# A minibinder on a strand edge of a Pseudomonas calcium-binding protein

The surface this binder covered, on a calcium-binding protein from an unclassified Pseudomonas, was an open strand edge with a prominent tryptophan, flanked by loops. All structures and binding outcomes here were predicted by computation, not measured at the bench.

Target sequence: MEGIGGGVDSVWTSLSSYTLGANVENLFFGGTGNFTAIGNTLNNVLVGGTGNDTFVFGASFGNDQIIGFTDGQDRLNVSVFNITAANFAGNVNIADAGADTVVSFGGADSIRLVGVADATTITATDFILVG

Starting minibinder, 69 residues: DPRIYFRFYKKKGKLYFFFFFENVSERFVMLFISLIILLLKKNKKDFILIYKRDKKGTGYEIPVIIEDN

In silico complex, binder last:
Amino acid sequence: MEGIGGGVDSVWTSLSSYTLGANVENLFFGGTGNFTAIGNTLNNVLVGGTGNDTFVFGASFGNDQIIGFTDGQDRLNVSVFNITAANFAGNVNIADAGADTVVSFGGADSIRLVGVADATTITATDFILVG
Amino acid sequence: DPRIYFRFYKKKGKLYFFFFFENVSERFVMLFISLIILLLKKNKKDFILIYKRDKKGTGYEIPVIIEDN
């Protein structure tokens, strides 16, 4: 096991669900079908492929990137923030970042949806919320 | 002085491969990973492949855990 300040670590898995260990930065789904990716507190790169994927974020998740996010198929599970459909617009910032869309919740932590150039395609239906 | 080495063992119905690379390019290691994943998928094996790079960027350790169904 590498100590603090080790190199960049990545995992590829065919398992339908995987939780990144605390010192691992990147997670790639190498199987078929739907994937659930559970990130950690590091800046993660998460790739779920073509299925209907779920990306799960904890309260302190850093600055993450999702590659290949598909509106209408994939979802961001941010239920830890206790955001409802009713208060979504006031609590979720969805910003145009050129070729990408950046999602944040009022703090320094963010989710970059790489390759989602039209930020208006991202709506509350792309999230797993509470209530 | 490139070096490639591996170890293998079986435990509780799982196969464990550990591949070690020294003084090879990251591009070569990534091609190797791509080939291993392709082979695992073609043989319909469930797997966890871990990519570890040391701080100096000259050494790589690639544990591969495969379900032996």
């Amino acid at each position: 096991m590498e100590g603090i300040g080790g190199g960049v670590d990545s995992v590829w898995t065919s398992l339908s669900s995987y939780t990144l260990g605390a010192n691992v930065e990147n997670l790639f789904f190498g199987g078929t079908g739907n994937f659930t990716a559970i990130g950690n507190t590091l800046n993660n790169v998460l790739v779920g492929g073509t299925g209907n994927d779920t990306f799960v974020f904890g309260a302190s998740f850093g600055n993450d990137q999702i590659i290949g996010f598909t509106d209408g198929q994939d979802r961001l599970n941010v239920s830890v923030f206790n955001i409802t459909a009713a208060n979504f617009a006031g609590n979720v910032n969805i910003a145009d970042a050129g070729a990408d869309t950046v999602v944040s919740f009022g703090g320094a932590d963010s989710i970059r949806l790489v390759g989602v150039a039209d930020a208006t395609t991202i709506t509350a239906t792309d999230f797993i919320l509470v209530g | 002085d490139p070096r490639i080495y591996f170890r293998f063992y079986k435990k509780k119905g799982k196969l464990y491969f550990f591949f070690f690379f020294e003084n090879v390019s990251e591009r070569f290691v990534m091609l190797f990973i791509s080939l291993i994943i392709l082979l695992l998928k073609k043989n319909k094996k469930d797997f966890i492949l871990i990519y570890k790079r040391d701080k100096k960027g000259t050494g790589y350790e690639i544990p591969v855990i495969i379900e032996d169904n």

The binder's third strand lay along that edge, with F47, L49, Y51 and R53 making backbone hydrogen bonds to target S14, W12, S10 and G7, respectively. Binder M30, I33 and I37, from the helix, joined F47, L49 and Y51 around the target's W12 ring. Each step was made from the current lead, initially this design, and its changes were kept only if the prediction improved.

## M30I and K55L

The M30I, K55L variant looked like a far worse binder than the current lead in the prediction. Binder M30 had rested against target W12, while K55, in a loop, had grazed target G6. The variant had no reliable placement. A shorter, branched isoleucine may have fitted the ring poorly, though either change could have been responsible.

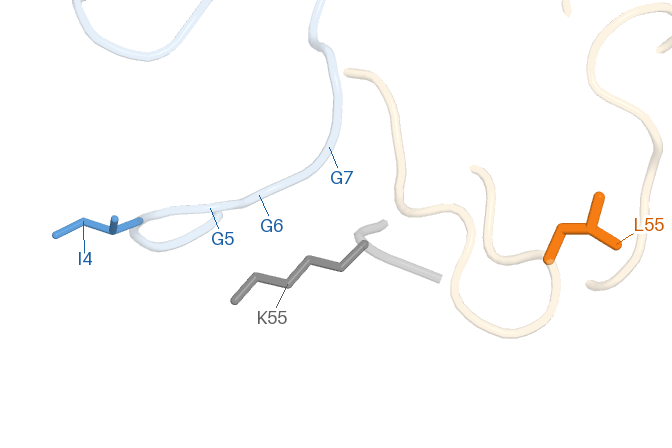
K55L is overlaid on the earlier pose, with the old side chain gray, the new one orange, and target I4, G5, G6 and G7 blue. Here and below, any dashes link polar atoms that lie close in one sampled model; a bond that most other predictions lack is treated as absent in the text.

## I33V and D54Y

Per the model, I33V with D54Y severely impaired recognition of the target. Binder I33 had leaned on target W12, and D54, in a loop, had only brushed target E2. No convincing complex emerged. Valine is one carbon smaller than isoleucine, so it may have loosened the cover over the tryptophan.

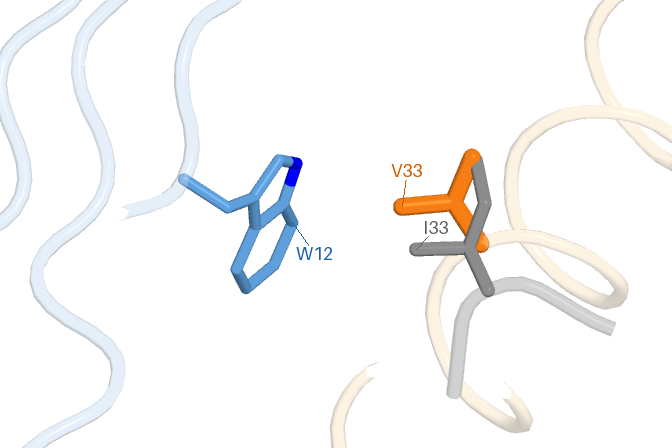
Binder I33V is shown beside target W12.

## F47I and I48V

For F47I with I48V, expected binding was much weaker than the current lead's. Binder F47 had contacted target W12, T13, S14 and G30, while its strand neighbor I48 had met target L15 and Y18. Shrinking both plausibly cost packing on both faces of the strand, but the new pose was too uncertain to tell.

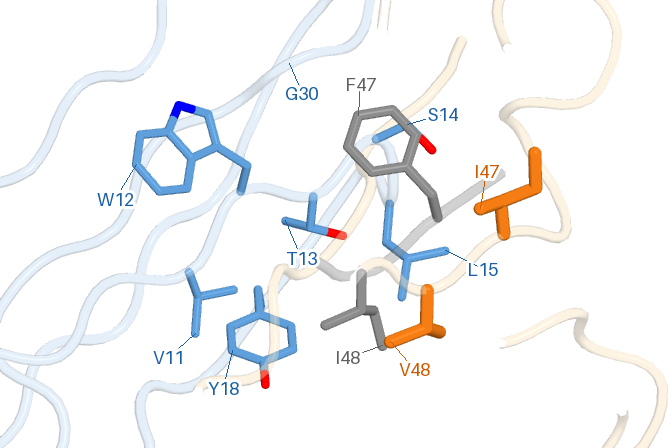
F47I and I48V are laid onto the earlier pose, among target W12, T13, S14, L15, Y18 and G30.

## K52Q and R53Y

Once K52Q and R53Y were introduced, the predicted interaction weakened sharply. At the end of the third strand, K52 had skimmed the target's acidic E2 and D9, and R53 had bonded through its backbone to target G7. The variant found no dependable position, perhaps because it lost positive charge beside those acids.

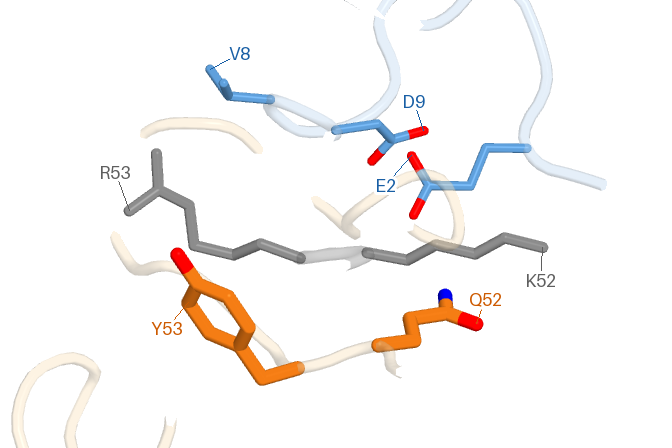
K52Q and R53Y are superimposed on the earlier pose near target E2, V8 and D9.

## K41R and F47N

With K41R and F47N, computed binding showed a large loss relative to the current lead. Binder K41, on the helix, had lain against target G30, which F47 also reached. The new contacts could not be assigned. Arginine kept the charge, so the likelier cause was a small polar amide replacing the phenyl ring beside target W12.

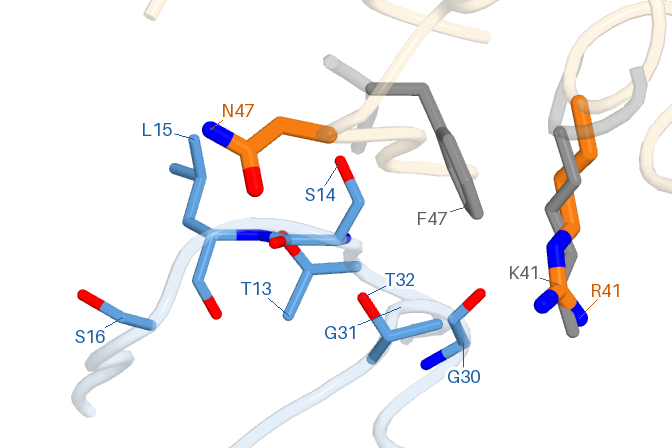
F47N and K41R are placed on the earlier pose beside target T13, S14, L15 and G30.

## I33V and D46Y

As modelled, the I33V, D46Y variant looked much poorer than the current lead, which was still the starting design. Binder D46, in the loop before the third strand, had hydrogen-bonded to target S14 and touched L15. No clear binding mode remained. Tyrosine may have broken that bond, while valine again trimmed the helix's contact with target W12.

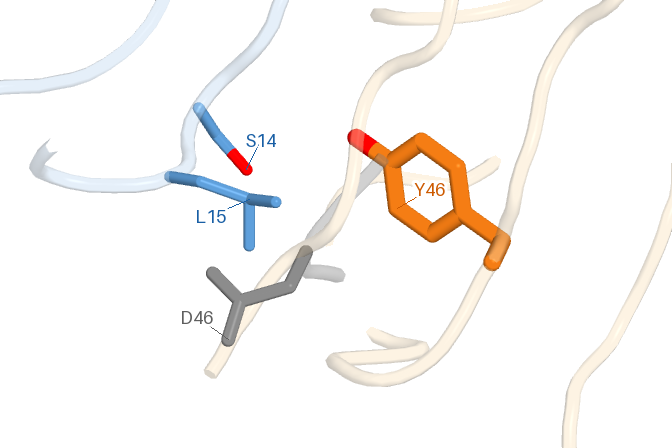
D46Y is overlaid on the earlier pose next to target S14 and L15.

## I48A and Y51N

The model suggested that I48A with Y51N greatly impaired recognition. Binder I48 had covered target L15 and Y18, and Y51 had lain across target S10 and W12. Both changes removed much nonpolar surface from the pairing strand, which could explain why the binder was no longer placed with any certainty.

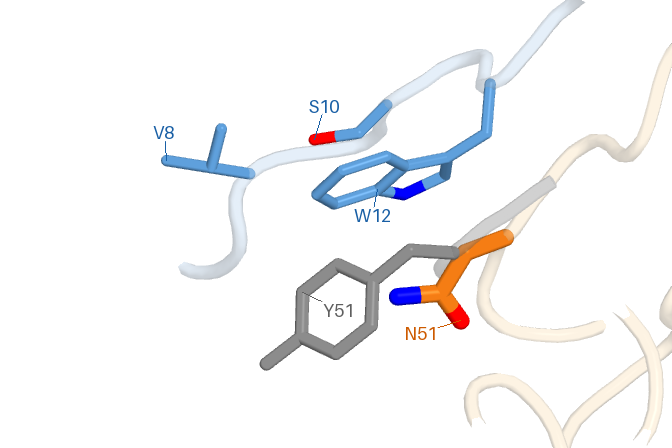
Binder Y51N is shown with target V8, S10 and W12.

## I37R and D54R

For I37R with D54R, binding was expected to be far weaker than the current lead's. Binder I37 had formed part of the hydrophobic wall around target W12, whereas D54 had scarcely reached target E2. The pose became unreliable. Arginine near a glutamate seems harmless, so the charge introduced into the wall was the more plausible problem.

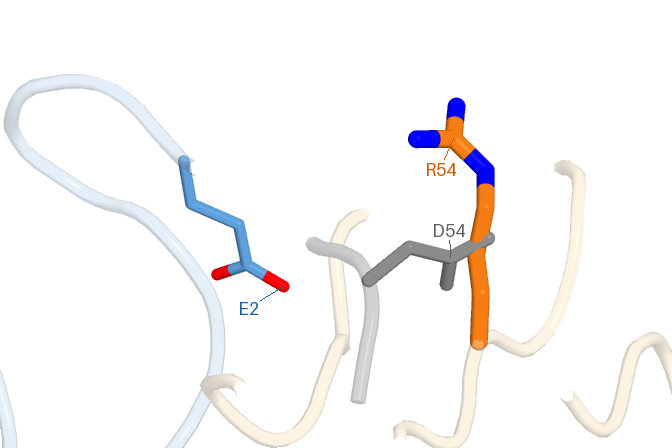
D54R is laid onto the earlier pose near target E2.

## F47L and R53L

Once F47L and R53L were in place, the modelled interaction weakened drastically. These binder residues had held opposite ends of the strand pairing, at target S14 and G7, and the variant had no settled orientation. Leucine may have been a poor substitute for the flat ring at 47, the long charged side chain at 53, or both.

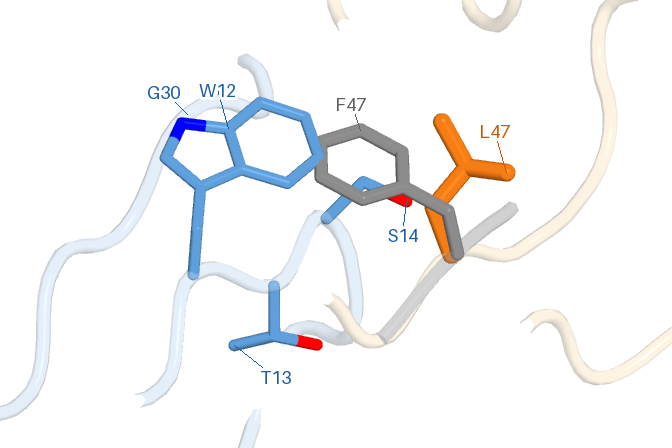
Binder F47L is shown among target W12, T13, S14 and G30.

## D46H and K55L

For D46H with K55L, the result was a heavy loss in predicted binding. Both sat in binder loops, where D46 had bonded to target S14 and K55 had lightly touched target G6. The complex became ill defined even with the residues around target W12 unchanged, suggesting that at least one of these flanking positions mattered.

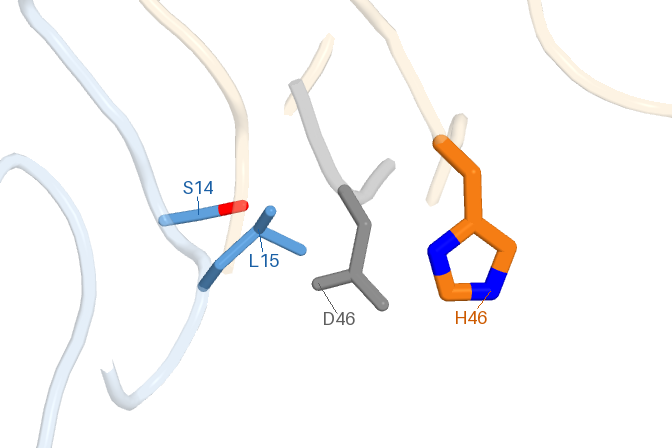
D46H is superimposed on the earlier pose beside target S14 and L15.

## I33V and R53Y

The I33V, R53Y variant looked like a far worse binder than the current lead in the model. The former contacts, I33 with target W12 and R53 with target G7, had no trustworthy counterparts. Each change had already accompanied a loss, but neither had been tested alone, so their effects could not be separated.

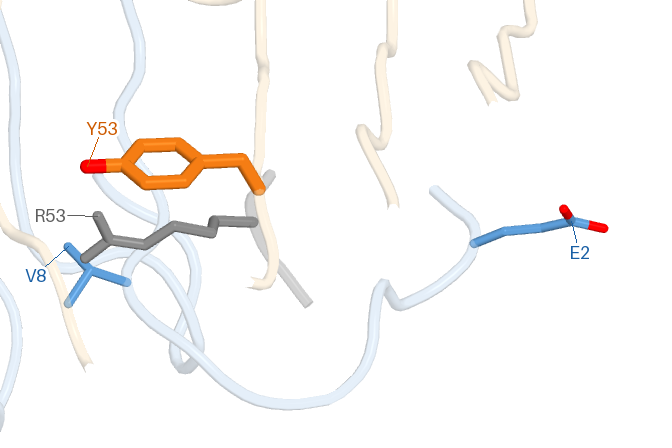
Binder R53Y is shown near target E2 and V8.

## F47M and K52R

Per the model, F47M with K52R badly impaired recognition. Binder position 52 kept its positive charge near target E2 and D9, yet no credible arrangement appeared. That pointed tentatively to position 47, where flexible methionine may not have reproduced the rigid ring's fit against target W12.

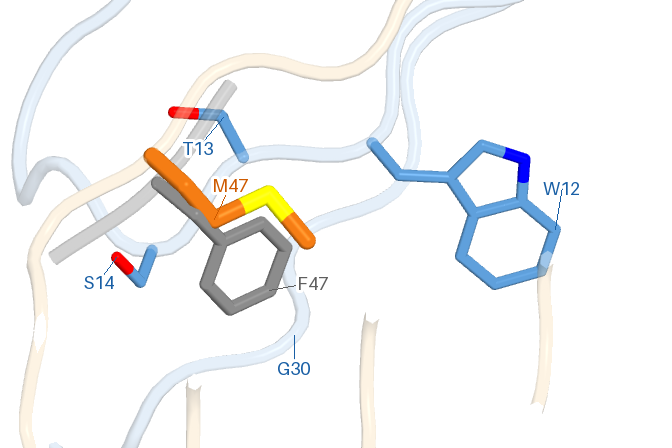
Binder F47M is shown with target W12, T13, S14 and G30.

## F47M and K52Y

For F47M with K52Y, expected binding was again much weaker than the current lead's. This time the binder lost both the ring beside target W12 and the charge near target E2 and D9, and its position stayed uncertain. Similar losses with such different residues at 52 added to the suspicion about methionine, without proving it.

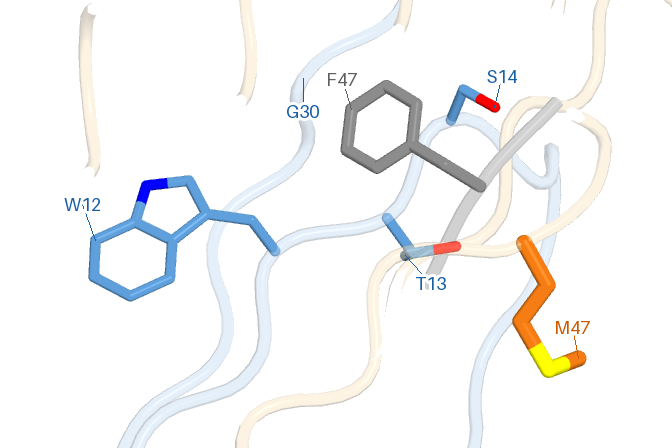
F47M is overlaid on the earlier pose among target W12, T13, S14 and G30.

## I33L and K52D

Once I33L and K52D were introduced, the computed interaction weakened greatly. Leucine moved the branch point of a side chain that had fitted against target W12, and aspartate put a negative charge near target E2 and D9. Poor fit and repulsion were both plausible, with no dependable structure to decide between them.

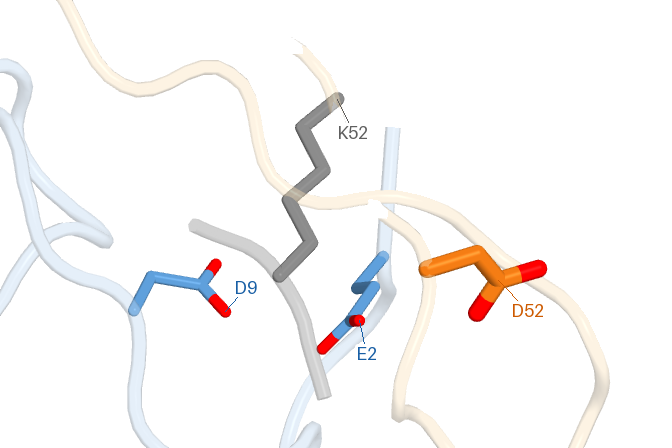
K52D is placed on the earlier pose near target E2 and D9.

## I48F and K55M

With I48F and K55M, predicted binding suffered a large loss relative to the current lead. Binder I48 had nestled against target L15 and Y18, and K55 had just reached target G6. The new geometry was unresolved. Phenylalanine may have crowded its site, although this was also another loss in which K55 had been replaced.

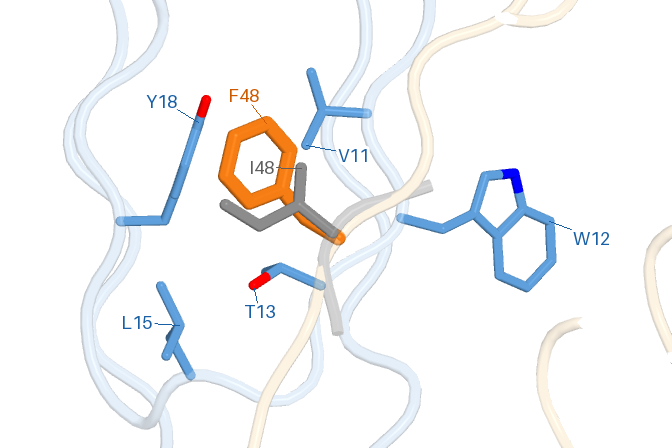
Binder I48F is shown with target V11, W12, T13, L15 and Y18.

## I37M and F47R

In the prediction, the I37M, F47R variant looked far inferior to the current lead, still the starting design. Both original binder residues had pressed on target W12, one from the helix and one from the strand. No firm pose survived, possibly because a flexible methionine and a charged arginine made a poor nonpolar pocket.

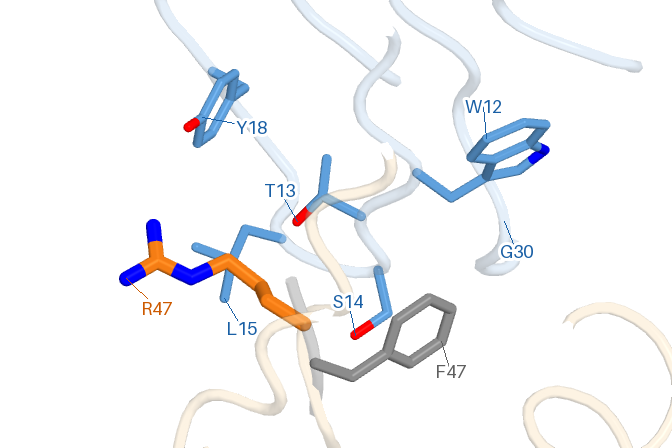
F47R is laid onto the earlier pose among target W12, T13, S14, L15, Y18 and G30.

## I37W and I48L

According to the model, I37W with I48L severely impaired recognition. Binder I37 had contacted target W12, and I48 had contacted target L15 and Y18. Both replacements were hydrophobic, yet the binder could not be reliably positioned. Shape may have mattered, since tryptophan is much bulkier and leucine lacks the beta branching that favors strands.

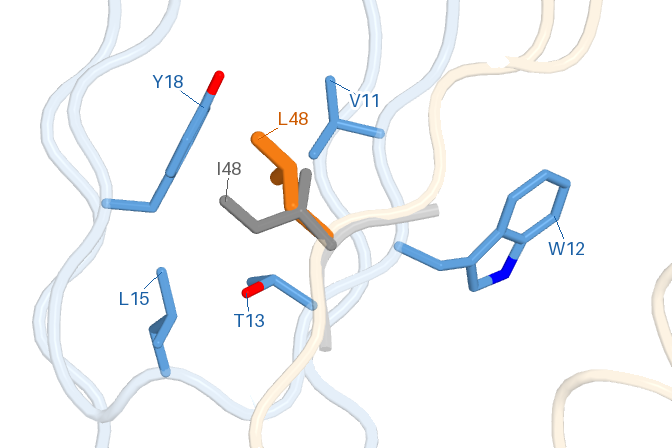
Binder I48L is shown beside target V11, W12, T13, L15 and Y18.

## F47Y and G59K

For F47Y with G59K, expected binding was stronger than the current lead's, and both changes were carried forward. Binder Y47 kept the packing against target W12, T13 and S14, along with the hydrogen bonds from its backbone to T13 and S14, but gave up the contact with target G30. Binder position 59, in the fourth strand, had no consistent target contact as glycine or lysine.

Unlike the earlier replacements at 47, tyrosine preserved the aromatic ring, which may be why it was tolerated. The contacts did not explain the gain, however. Lysine might have steadied the binder's sheet by replacing a flexible glycine, but neither change was isolated.

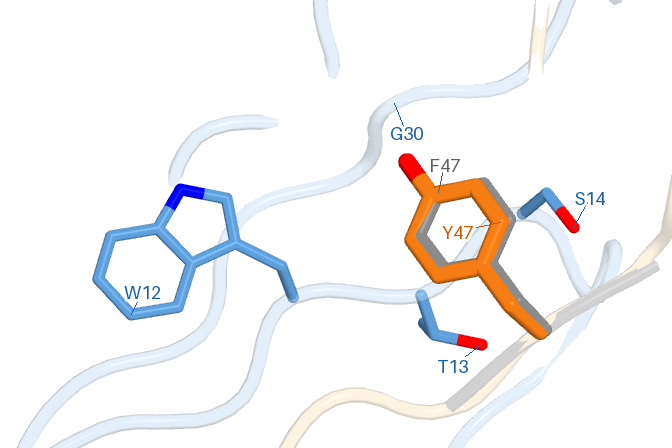
Binder F47Y is shown among target W12, T13, S14 and G30.

## I48T and Y51L

Once I48T and Y51L were added to the current lead, the predicted interaction strengthened, and both were kept. Binder T48 lost isoleucine's contact with target L15 but stayed against Y18, and it now both touched and hydrogen-bonded to target T13. Binder L51 retained the backbone bond to target S10 and the contact with W12, while losing tyrosine's packing against S10. Nearby, binder R53 gained hydrogen bonds from its side chain to the backbone of target V8, and from its backbone to target D9.

Threonine offered beta branching plus a hydroxyl, a combination that valine, alanine, phenylalanine and leucine had lacked at 48. Leucine at 51, unlike asparagine, kept a nonpolar surface against the tryptophan. Either change, or both, could have produced the gain.

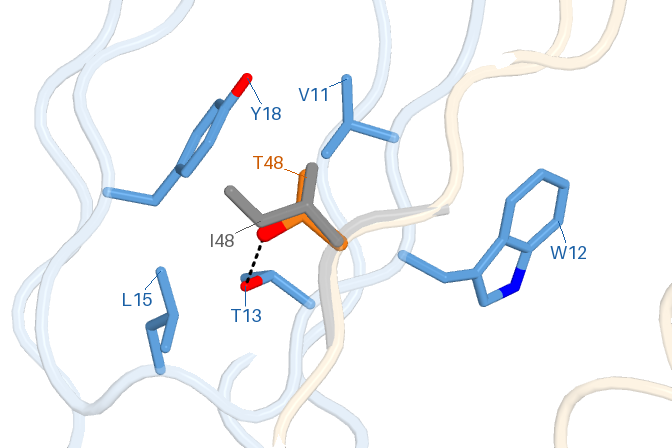
Binder I48T is shown with target V11, W12, T13, L15 and Y18.

## The design with F47Y, I48T, Y51L and G59K

The best design overall carried these four changes. It was predicted to bind far better than the start, with a confidently modelled interface.

Final sequence: DPRIYFRFYKKKGKLYFFFFFENVSERFVMLFISLIILLLKKNKKDYTLILKRDKKGTKYEIPVIIEDN

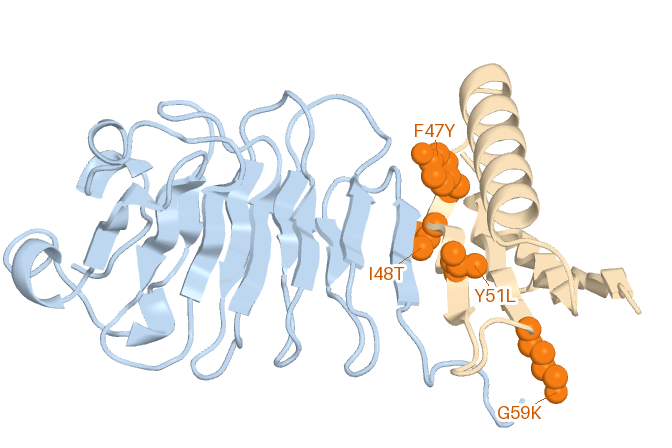
The whole final complex is shown with the target pale blue, the binder pale orange, and the side chains changed by F47Y, I48T, Y51L and G59K as orange spheres.

The predictions favored a binder that paired with the target's strand edge through the backbones of positions 47, 49 and 51 while enclosing target W12. That enclosure used binder M30, I33, I37 and L49, an aromatic ring at 47, and a sizeable hydrophobic residue such as leucine at 51. Around it, they favored aspartate at 46 and threonine at 48 for hydrogen bonds to target S14 and T13, K41 against target G30, and the basic K52, R53 and K55 along the target's stretch from G6 to D9.

Because changes came in pairs, each positional preference remained an inference. With that caution, the predictions argued against nonaromatic residues at 47, reshaped or charged helix residues facing target W12, a small polar residue at 51, and replacement of the charged residues at either end of the pairing strand.